A nanobody against an FeS cluster biogenesis protein

We start from a 124-residue nanobody with no settled way of sitting on its target, an FeS cluster biogenesis domain-containing protein from Fictibacillus. Every structure and every conclusion about binding here comes from computational prediction, with nothing measured.

The target sequence, which may be one domain of the protein: MNIKWSGKAREAVNEWLDKKDGVLKLKYDTEGCGCLVSGISALWLVPEPEENDVLAEGADPEIYYDKTTAVFFDENLLIDTNTSGSFVLKSESQILNSRMKLFSSAQ

The starting nanobody: QVQLVESGGGLVQAGGSLRLSCAASRRISSGLPMAWFRQAPGKEREFVAKIKGSGGSTTYGDSVKGRFTISRDKGKNTVYLQMDSLKPEDTAVYYCAASRRVGAGTSPGEYNYWGQGTQVTVSS

Structure prediction before any mutation:
């Protein structure tokens, strides 16, 4: 799976990551914080990647994803920002999340 | 894309030593595994050694355990295989490999990037 940051999104995430430890992981979350009745994508800062995680191609900063939930995404993804400053997850064909949240794992 | 280039292969007498190097063309995330595999004529690729990016944890194939040591140069894109007490059975083409999968194990199919190989020949 290929994931790219827009220039504005890259600047925003790097500012958010400043002085924080861990790795970014794109999750498809059906439960937990921020989730509704159906699954929703989110970015998580986690202490370290897990065994089923795969490094996405193209992303700087790096993004991991769980290979078992990759079916809920498309092969080529773009992370952009909207006019309100929230993140937007896009594929070639559609917007997958127009207000994608960033979370930090409690550790 | 990442390109891997092996070096340090050659001819050595049984009981001798060799050190293989694997240089990556660009950064490989330090959290990702790198490995050595080998292939003797007429055989399938055999796992030799793996080093995890995080923590530097190492895993060895049973046939080389105690004789071979995998290591990584910190801050560099280079992995080494120190081969001691070499035997004729160690004769093979040695391949460096890297994976985008954090949990990549001992199967060649788990590795995404491969070098072209370096020949190691151990004479009696």
């Amino acid at each position: 799976m290929n994931i790219k940051w827009s220039g504005k999104a890259r600047e925003a995430v790097n500012e958010w990551l400043d002085k924080k430890d861990g790795v970014l992981k794109l999750k498809y979350d059906t439960e937990g914080c921020g989730c509704l009745v159906s699954g929703i994508s989110a970015l998580w800062l986690v202490p370290e990647p897990e065994e089923n995680d795969v490094l996405a191609e193209g992303a700087d900063p790096e993004i991991y994803y769980d290979k078992t939930t990759a079916v809920f995404f498309d092969e080529n993804l773009l992370i952009d920002t909207n006019t309100s400053g929230s993140f937007v997850l896009k594929s070639e064909s559609q917007i997958l999340n127009s207000r994608m949240k960033l979370f930090s794992s409690a550790q | 894309q990442v390109q891997l280039v092996e070096s340090g292969g050659g001819l050595v007498q049984a009981g001798g030593s060799l050190r293989l190097s694997c240089a990556a063309s660009r950064r490989i995330s330090s959290g990702l595994p790198m490995a050595w595999f080998r292939q003797a004529p007429g055989k399938e690729r055999e796992f030799v050694a793996k080093i995890k990016g995080s923590g530097g944890s190492t895993t060895y194939g049973d046939s080389v355990k105690g004789r071979f040591t995998i290591s990584r140069d910190k801050g560099k894109n280079t992995v080494y295989l120190q081969m001691d007490s070499l035997k004729p059975e160690d004769t093979a083409v040695y391949y460096c490999a890297a994976s985008r999968r954090v949990g990549a194990g001992t199967s060649p199919g788990e590795y995404n990037y491969w070098g072209q190989g370096t020949q190691v020949t151990v004479s009696s």

Residues are numbered sequentially along each chain, without an antibody numbering scheme. Each step makes changes to the nanobody that is best so far, which we'll call the template, and is compared with it.

Consider S29Y+Y113D. Relative to the template, predicted affinity is probably lowered. CDR1 gains an aromatic ring, while CDR3 trades one for an acid. Neither design settles on the target, so we have no contacts to explain the difference, and we keep the start.

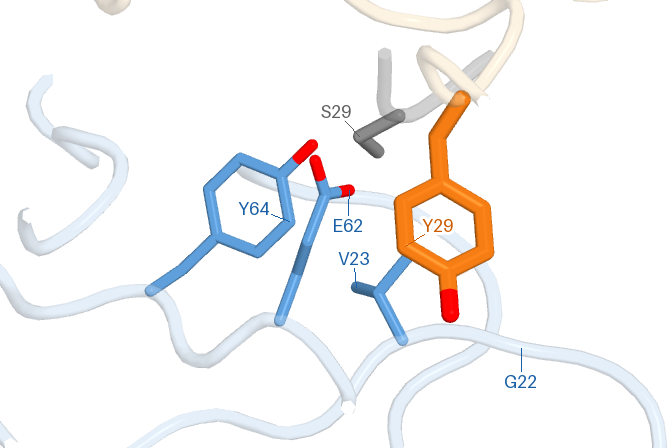
S29Y near target V23, E62 and Y64, with the old binder laid onto the new pose, the old side chain gray, the new one orange and target residues blue. These views use one predicted model apiece and draw its polar contacts as dashes; only those that persist from model to model count as bonds in the text.

For the S29D+L32Y variant, we'd expect weaker binding than the template's. Both changes are in CDR1, where they add a negative charge and swap a leucine for a bulkier ring. Again there is no reliable placement to interpret.

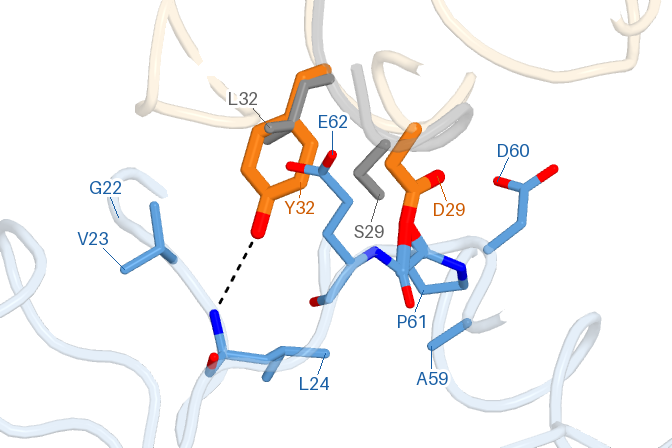
S29D+L32Y near target V23, L24, D60 and E62, with the old binder laid onto the new pose.

V102K+G103Y on the target: a predicted impairment. In CDR3, a compact hydrophobic residue becomes long and charged, and a flexible glycine becomes aromatic. The model still cannot place the nanobody with confidence, so the cause stays open.

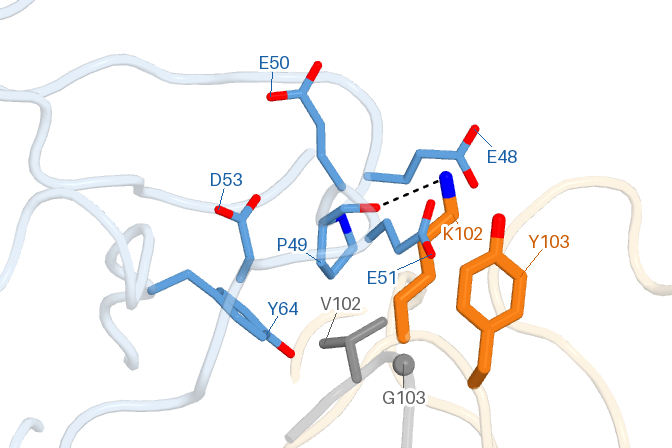
V102K+G103Y with target E48 to E51, D53 and Y64.

Now consider V102S+G103I. Predicted affinity falls below the template's. The same CDR3 positions now carry a small polar side chain and a branched hydrophobic one, and the binding position remains uncertain. None of the changes so far is carried forward.

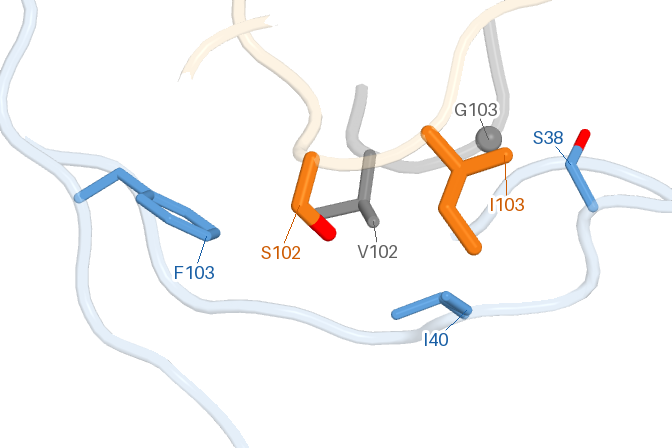
V102S+G103I near target S38, I40 and F103, with the old binder laid onto the new pose.

With R101L, we'd expect far stronger binding than the template's. The nanobody now has a well-defined pose, with L101 in CDR3 packed against target N52 in a loop, V54 in a strand and K67 in a helix. Leucine can cover the valine and the hydrocarbon stem of the lysine, whereas arginine would bring a positive charge close to another. That is a plausible reason, though we have no arginine contacts to compare. R101L becomes the template.

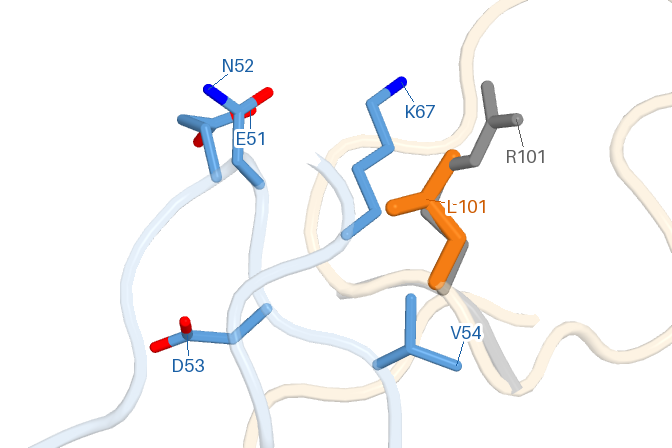
R101L with target N52, V54 and K67.

R100Y+G103I on the target: a large predicted impairment. In the template, R100 lies against target V54, L55 and E57, makes a salt bridge with E57 and hydrogen-bonds to the backbone of L55. The nanobody's G103 makes a backbone-to-backbone hydrogen bond with target E51. With both replaced, the defined pose disappears, and this step cannot tell us which change matters more.

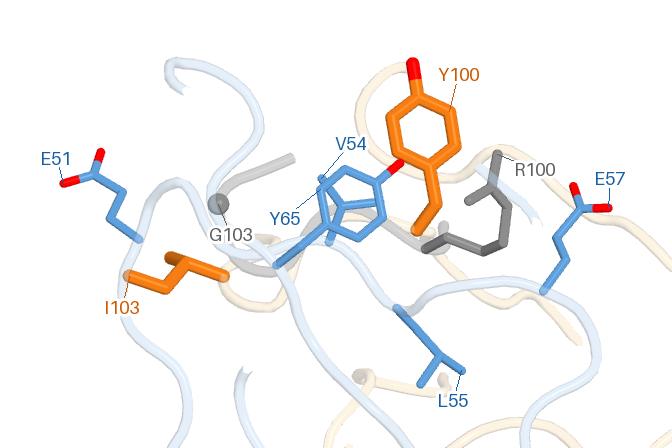
R100Y+G103I with target E51, V54, L55 and E57.

Take K52P+G103A. The modelled affinity is lower than the template's. The nanobody's K52, in CDR2, forms a salt bridge with target E51, and proline leaves no lasting contact there. A103 rests against E51 without glycine's backbone bond, and L101 loses target N52 and K67. Both holds on E51 go at once, so either change could be responsible.

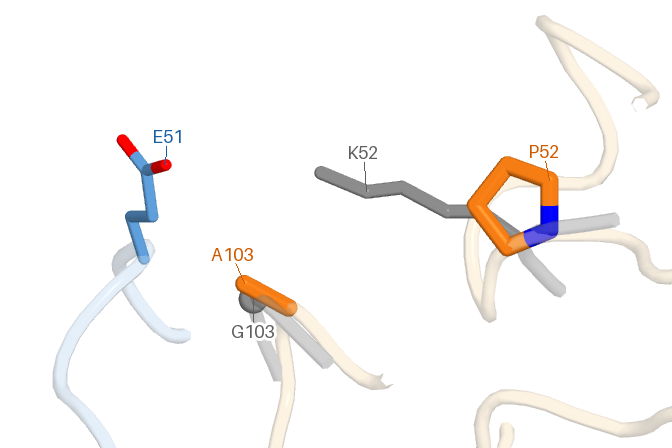
K52P+G103A with target E51.

For L101I, we'd expect weaker binding than the template's. Isoleucine keeps target V54 but no longer packs against N52 or K67. The two side chains have the same size and similar hydrophobicity, so this looks like a matter of shape: isoleucine branches next to the backbone, while leucine carries its bulk farther out.

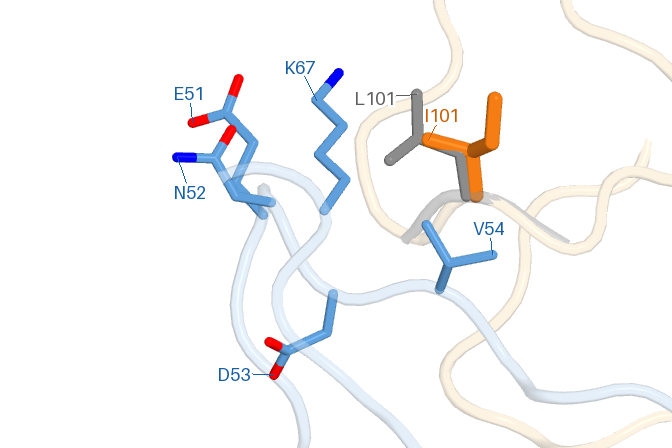
L101I with target N52, V54 and K67.

K52D+G103D on the target: a predicted impairment, and a large one. The template uses both positions to hold target E51, through a salt bridge and a backbone bond. Now both are acids, and the nanobody has no dependable pose. Repulsion from this glutamate-rich loop is a reasonable guess.

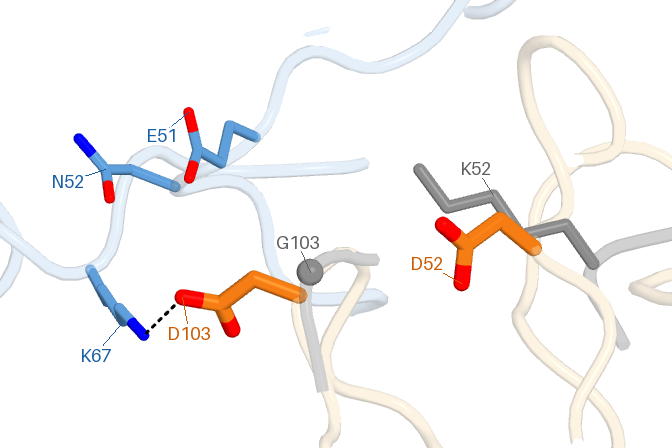
K52D+G103D with target E51, N52 and K67.

Consider R100D. Relative to the template, computed affinity is lowered. Aspartate preserves the bond between the nanobody's backbone and that of target L55. But the salt bridge to E57, the additional bond to L55 and the packing along the strand all go. The main chain stays in register, which suggests that the arginine side chain makes a contribution of its own.

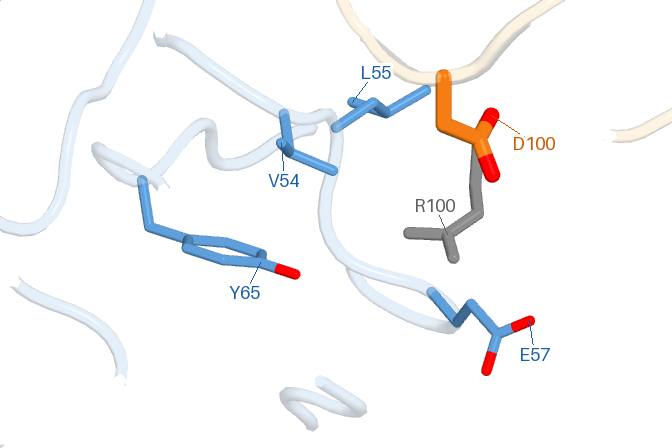
R100D with target V54, L55 and E57.

For the L101I+S107A variant, binding should be weaker than the template's, according to the prediction. As before, I101 packs only against target V54. Position 107 in CDR3 has no persistent contact as serine or alanine, so the isoleucine seems enough to account for the result.

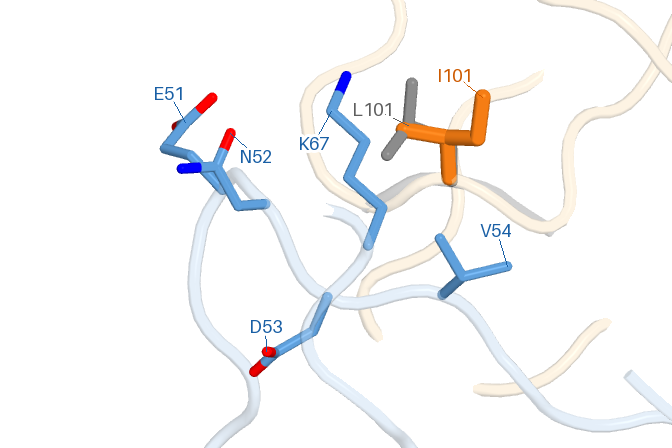
L101I with target N52, V54 and K67.

S30A+G103A on the target: a large predicted impairment. In CDR1, S30 only grazes target P49 and Y64, and alanine loses even that. A103 again contacts target E51 without the backbone bond, and L101 again lets go of N52 and K67. Seeing this in both G103A variants suggests that even a methyl group disturbs the CDR3 loop, although neither variant isolates it.

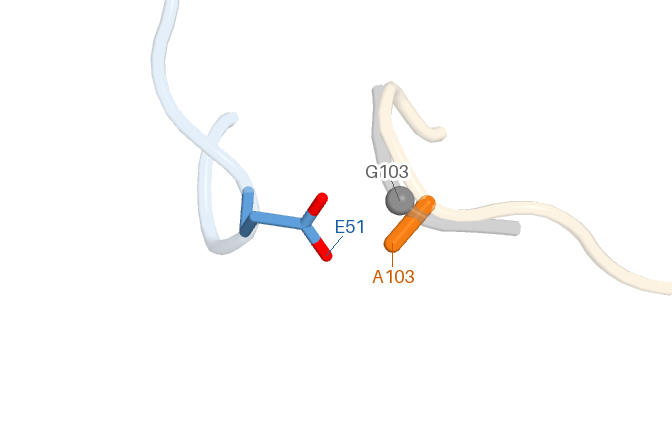
G103A with target E51.

Now take S29T+R100K. Predicted affinity drops far below the template's. In CDR1, S29 hydrogen-bonds to target E62, and threonine does not. K100 retains the salt bridge with target E57 and the backbone pairing with L55, but loses the second bond to L55 and the packing on V54 and L55. Lysine supplies the charge without arginine's broad, flat hydrogen-bonding end, though the loss at position 29 may matter too.

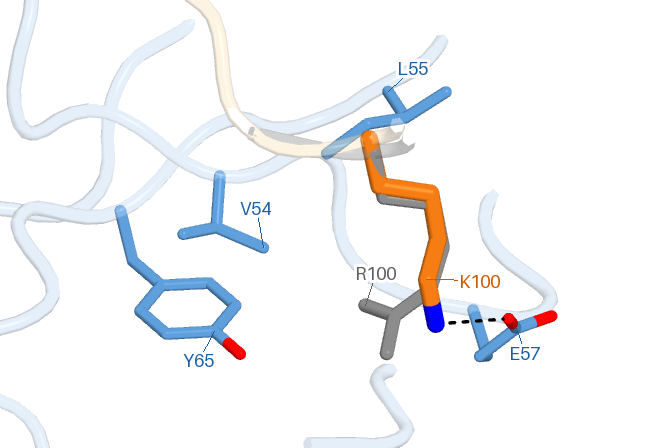
R100K with target V54, L55 and E57.

With R100Y alone, we'd expect much weaker binding than the template's. Tyrosine keeps the packing on target V54 and the backbone pairing with L55, but gives up E57 and the extra bond to L55. Elsewhere, L101 loses target K67, and S29 gains a hydrogen bond to target Y64. The ring may fare worse than aspartate because it also unsettles its neighbor, L101. The template is still the R101L design.

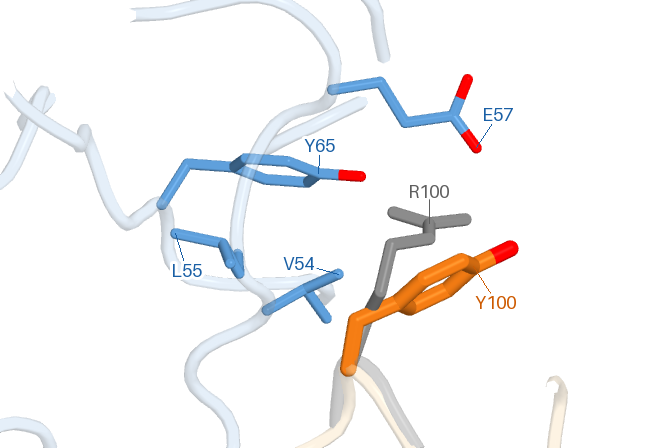
R100Y with target V54, L55 and E57.

G31H+S54I on the target: a predicted improvement. Neither original residue has a stable contact. Now H31 in CDR1 packs against target E48 and P49, and the nanobody's I54 in CDR2 just brushes E48. Meanwhile, S29 switches its hydrogen bond from target E62 to Y64. A histidine ring is well suited to lying against a proline and beside an acid, so it is the likelier contributor, but we cannot separate the two changes. Both join R101L in the template.

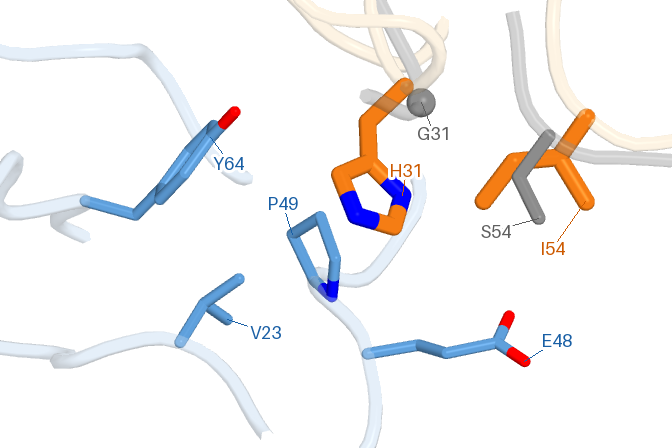
G31H+S54I with target E48, P49 and Y64.

Consider G103D on its own. Against the new template, predicted affinity is greatly lowered. Aspartate makes a salt bridge with target K67 and packs against E51, but the backbone bond to E51 is gone, and L101 loses N52 and K67. This echoes the alanine variants. The loop probably needs glycine's small size or backbone freedom, and a new salt bridge does not make up for it.

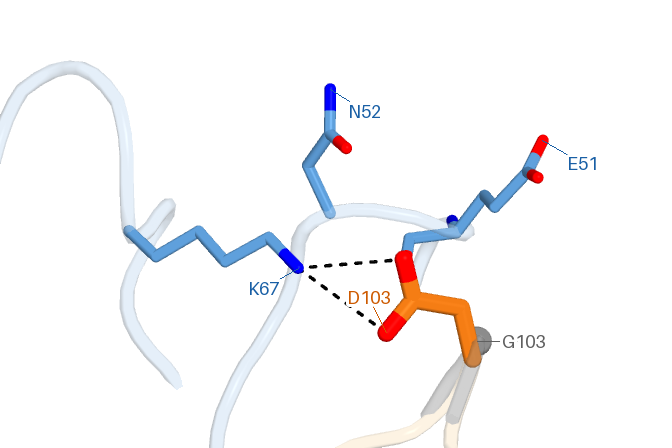
G103D with target E51, N52 and K67.

For the K52Q+L101K variant, we'd expect far weaker binding than the template's. Neutral glutamine loses the salt bridge to target E51. K101 gives up leucine's packing on target N52, V54 and K67, and makes only glancing contact with E51 and D53. This fits the idea that position 101 is a poor place for a positive charge, although the lost salt bridge may share the blame.

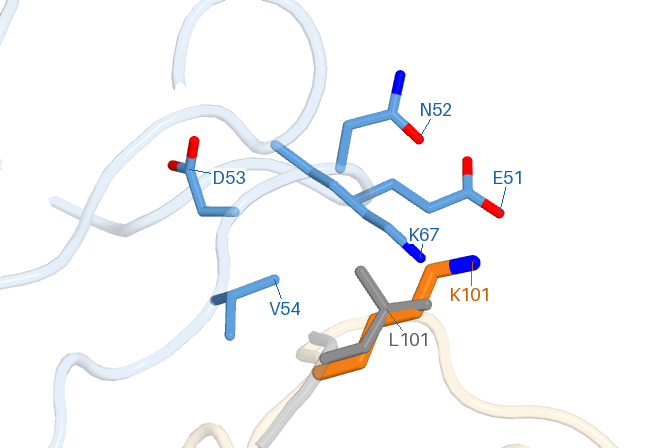
L101K with target E51, D53, V54 and K67.

L32Q+R100K on the target: a large predicted impairment. In CDR1, glutamine still packs against target L55, but puts a polar group where two leucines had met. K100 again keeps E57 and the backbone pairing while losing V54 and the second bond to L55. The nanobody's Y113 picks up a hydrogen bond to E57, evidently too little to compensate. Both lysine variants point toward arginine, though each carries another change.

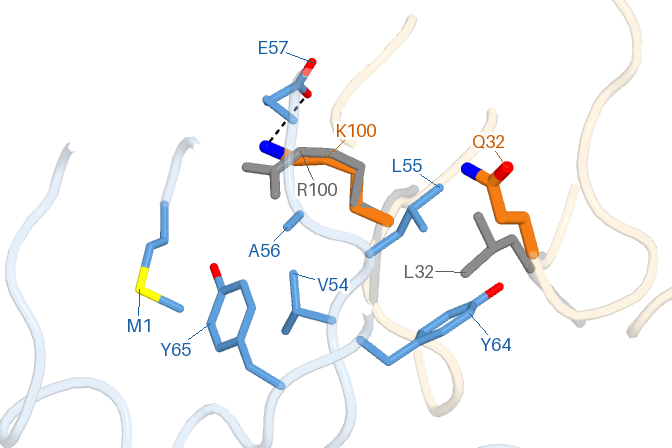
L32Q+R100K with target V54, L55, E57 and Y65.

Consider L101F. Relative to the template, predicted affinity is about the same. Phenylalanine packs against target N52, V54 and K67, just as leucine does. The site appears to have room for a ring without rewarding the extra bulk, and we keep leucine.

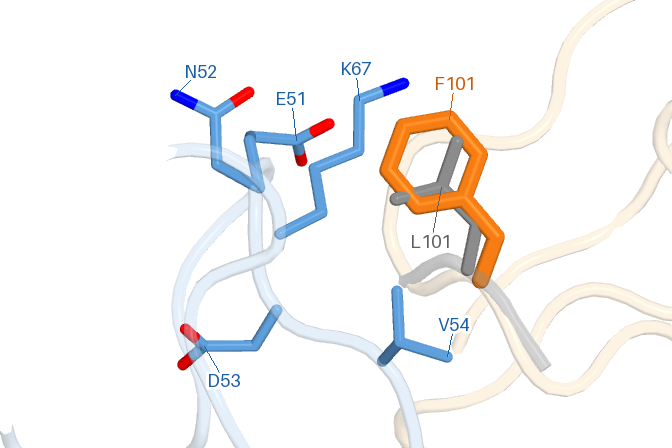
L101F with target N52, V54 and K67.

The best design overall is therefore G31H+S54I+R101L, with a confidently modelled interface and far stronger predicted binding than the start.

Its sequence: QVQLVESGGGLVQAGGSLRLSCAASRRISSHLPMAWFRQAPGKEREFVAKIKGIGGSTTYGDSVKGRFTISRDKGKNTVYLQMDSLKPEDTAVYYCAASRLVGAGTSPGEYNYWGQGTQVTVSS

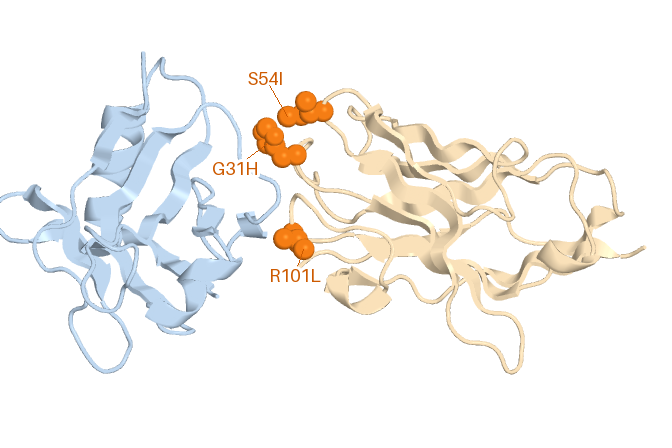
The whole final complex, with the target pale blue, the nanobody pale orange and the side chains that differ from the start as orange spheres.

So what does this target want? The predictions favor a CDR3 that lies along the target's loop and strand from P49 to E57, held by backbone hydrogen bonds from nanobody positions 100, 102 and 103 to target L55, D53 and E51. At 100 they favor arginine, which combines a salt bridge to E57 with packing and a further bond to L55. At 101 they favor a hydrophobic side chain that spans target N52, V54 and K67, either leucine or phenylalanine, and at 103 they favor glycine. Between these, V102 packs against target P49, E50, E51, D53 and Y64, though it was only varied before there was a defined pose.

Around that core, the favored design has K52 pairing with target E51, L32 against target L55, S29 bonded to target Y64, and H31 against target E48 and P49, with I54 as its companion change. The evidence for these is less direct, because each was changed only alongside another position.

The predictions argue against a positive charge or isoleucine's early branch at 101, against replacing the arginine at 100 or the glycine at 103, and against bringing acids up to the target's E51 loop. Above all, they favor keeping the CDR3 backbone bonds and the packing at 101 intact over gaining an isolated salt bridge or hydrogen bond.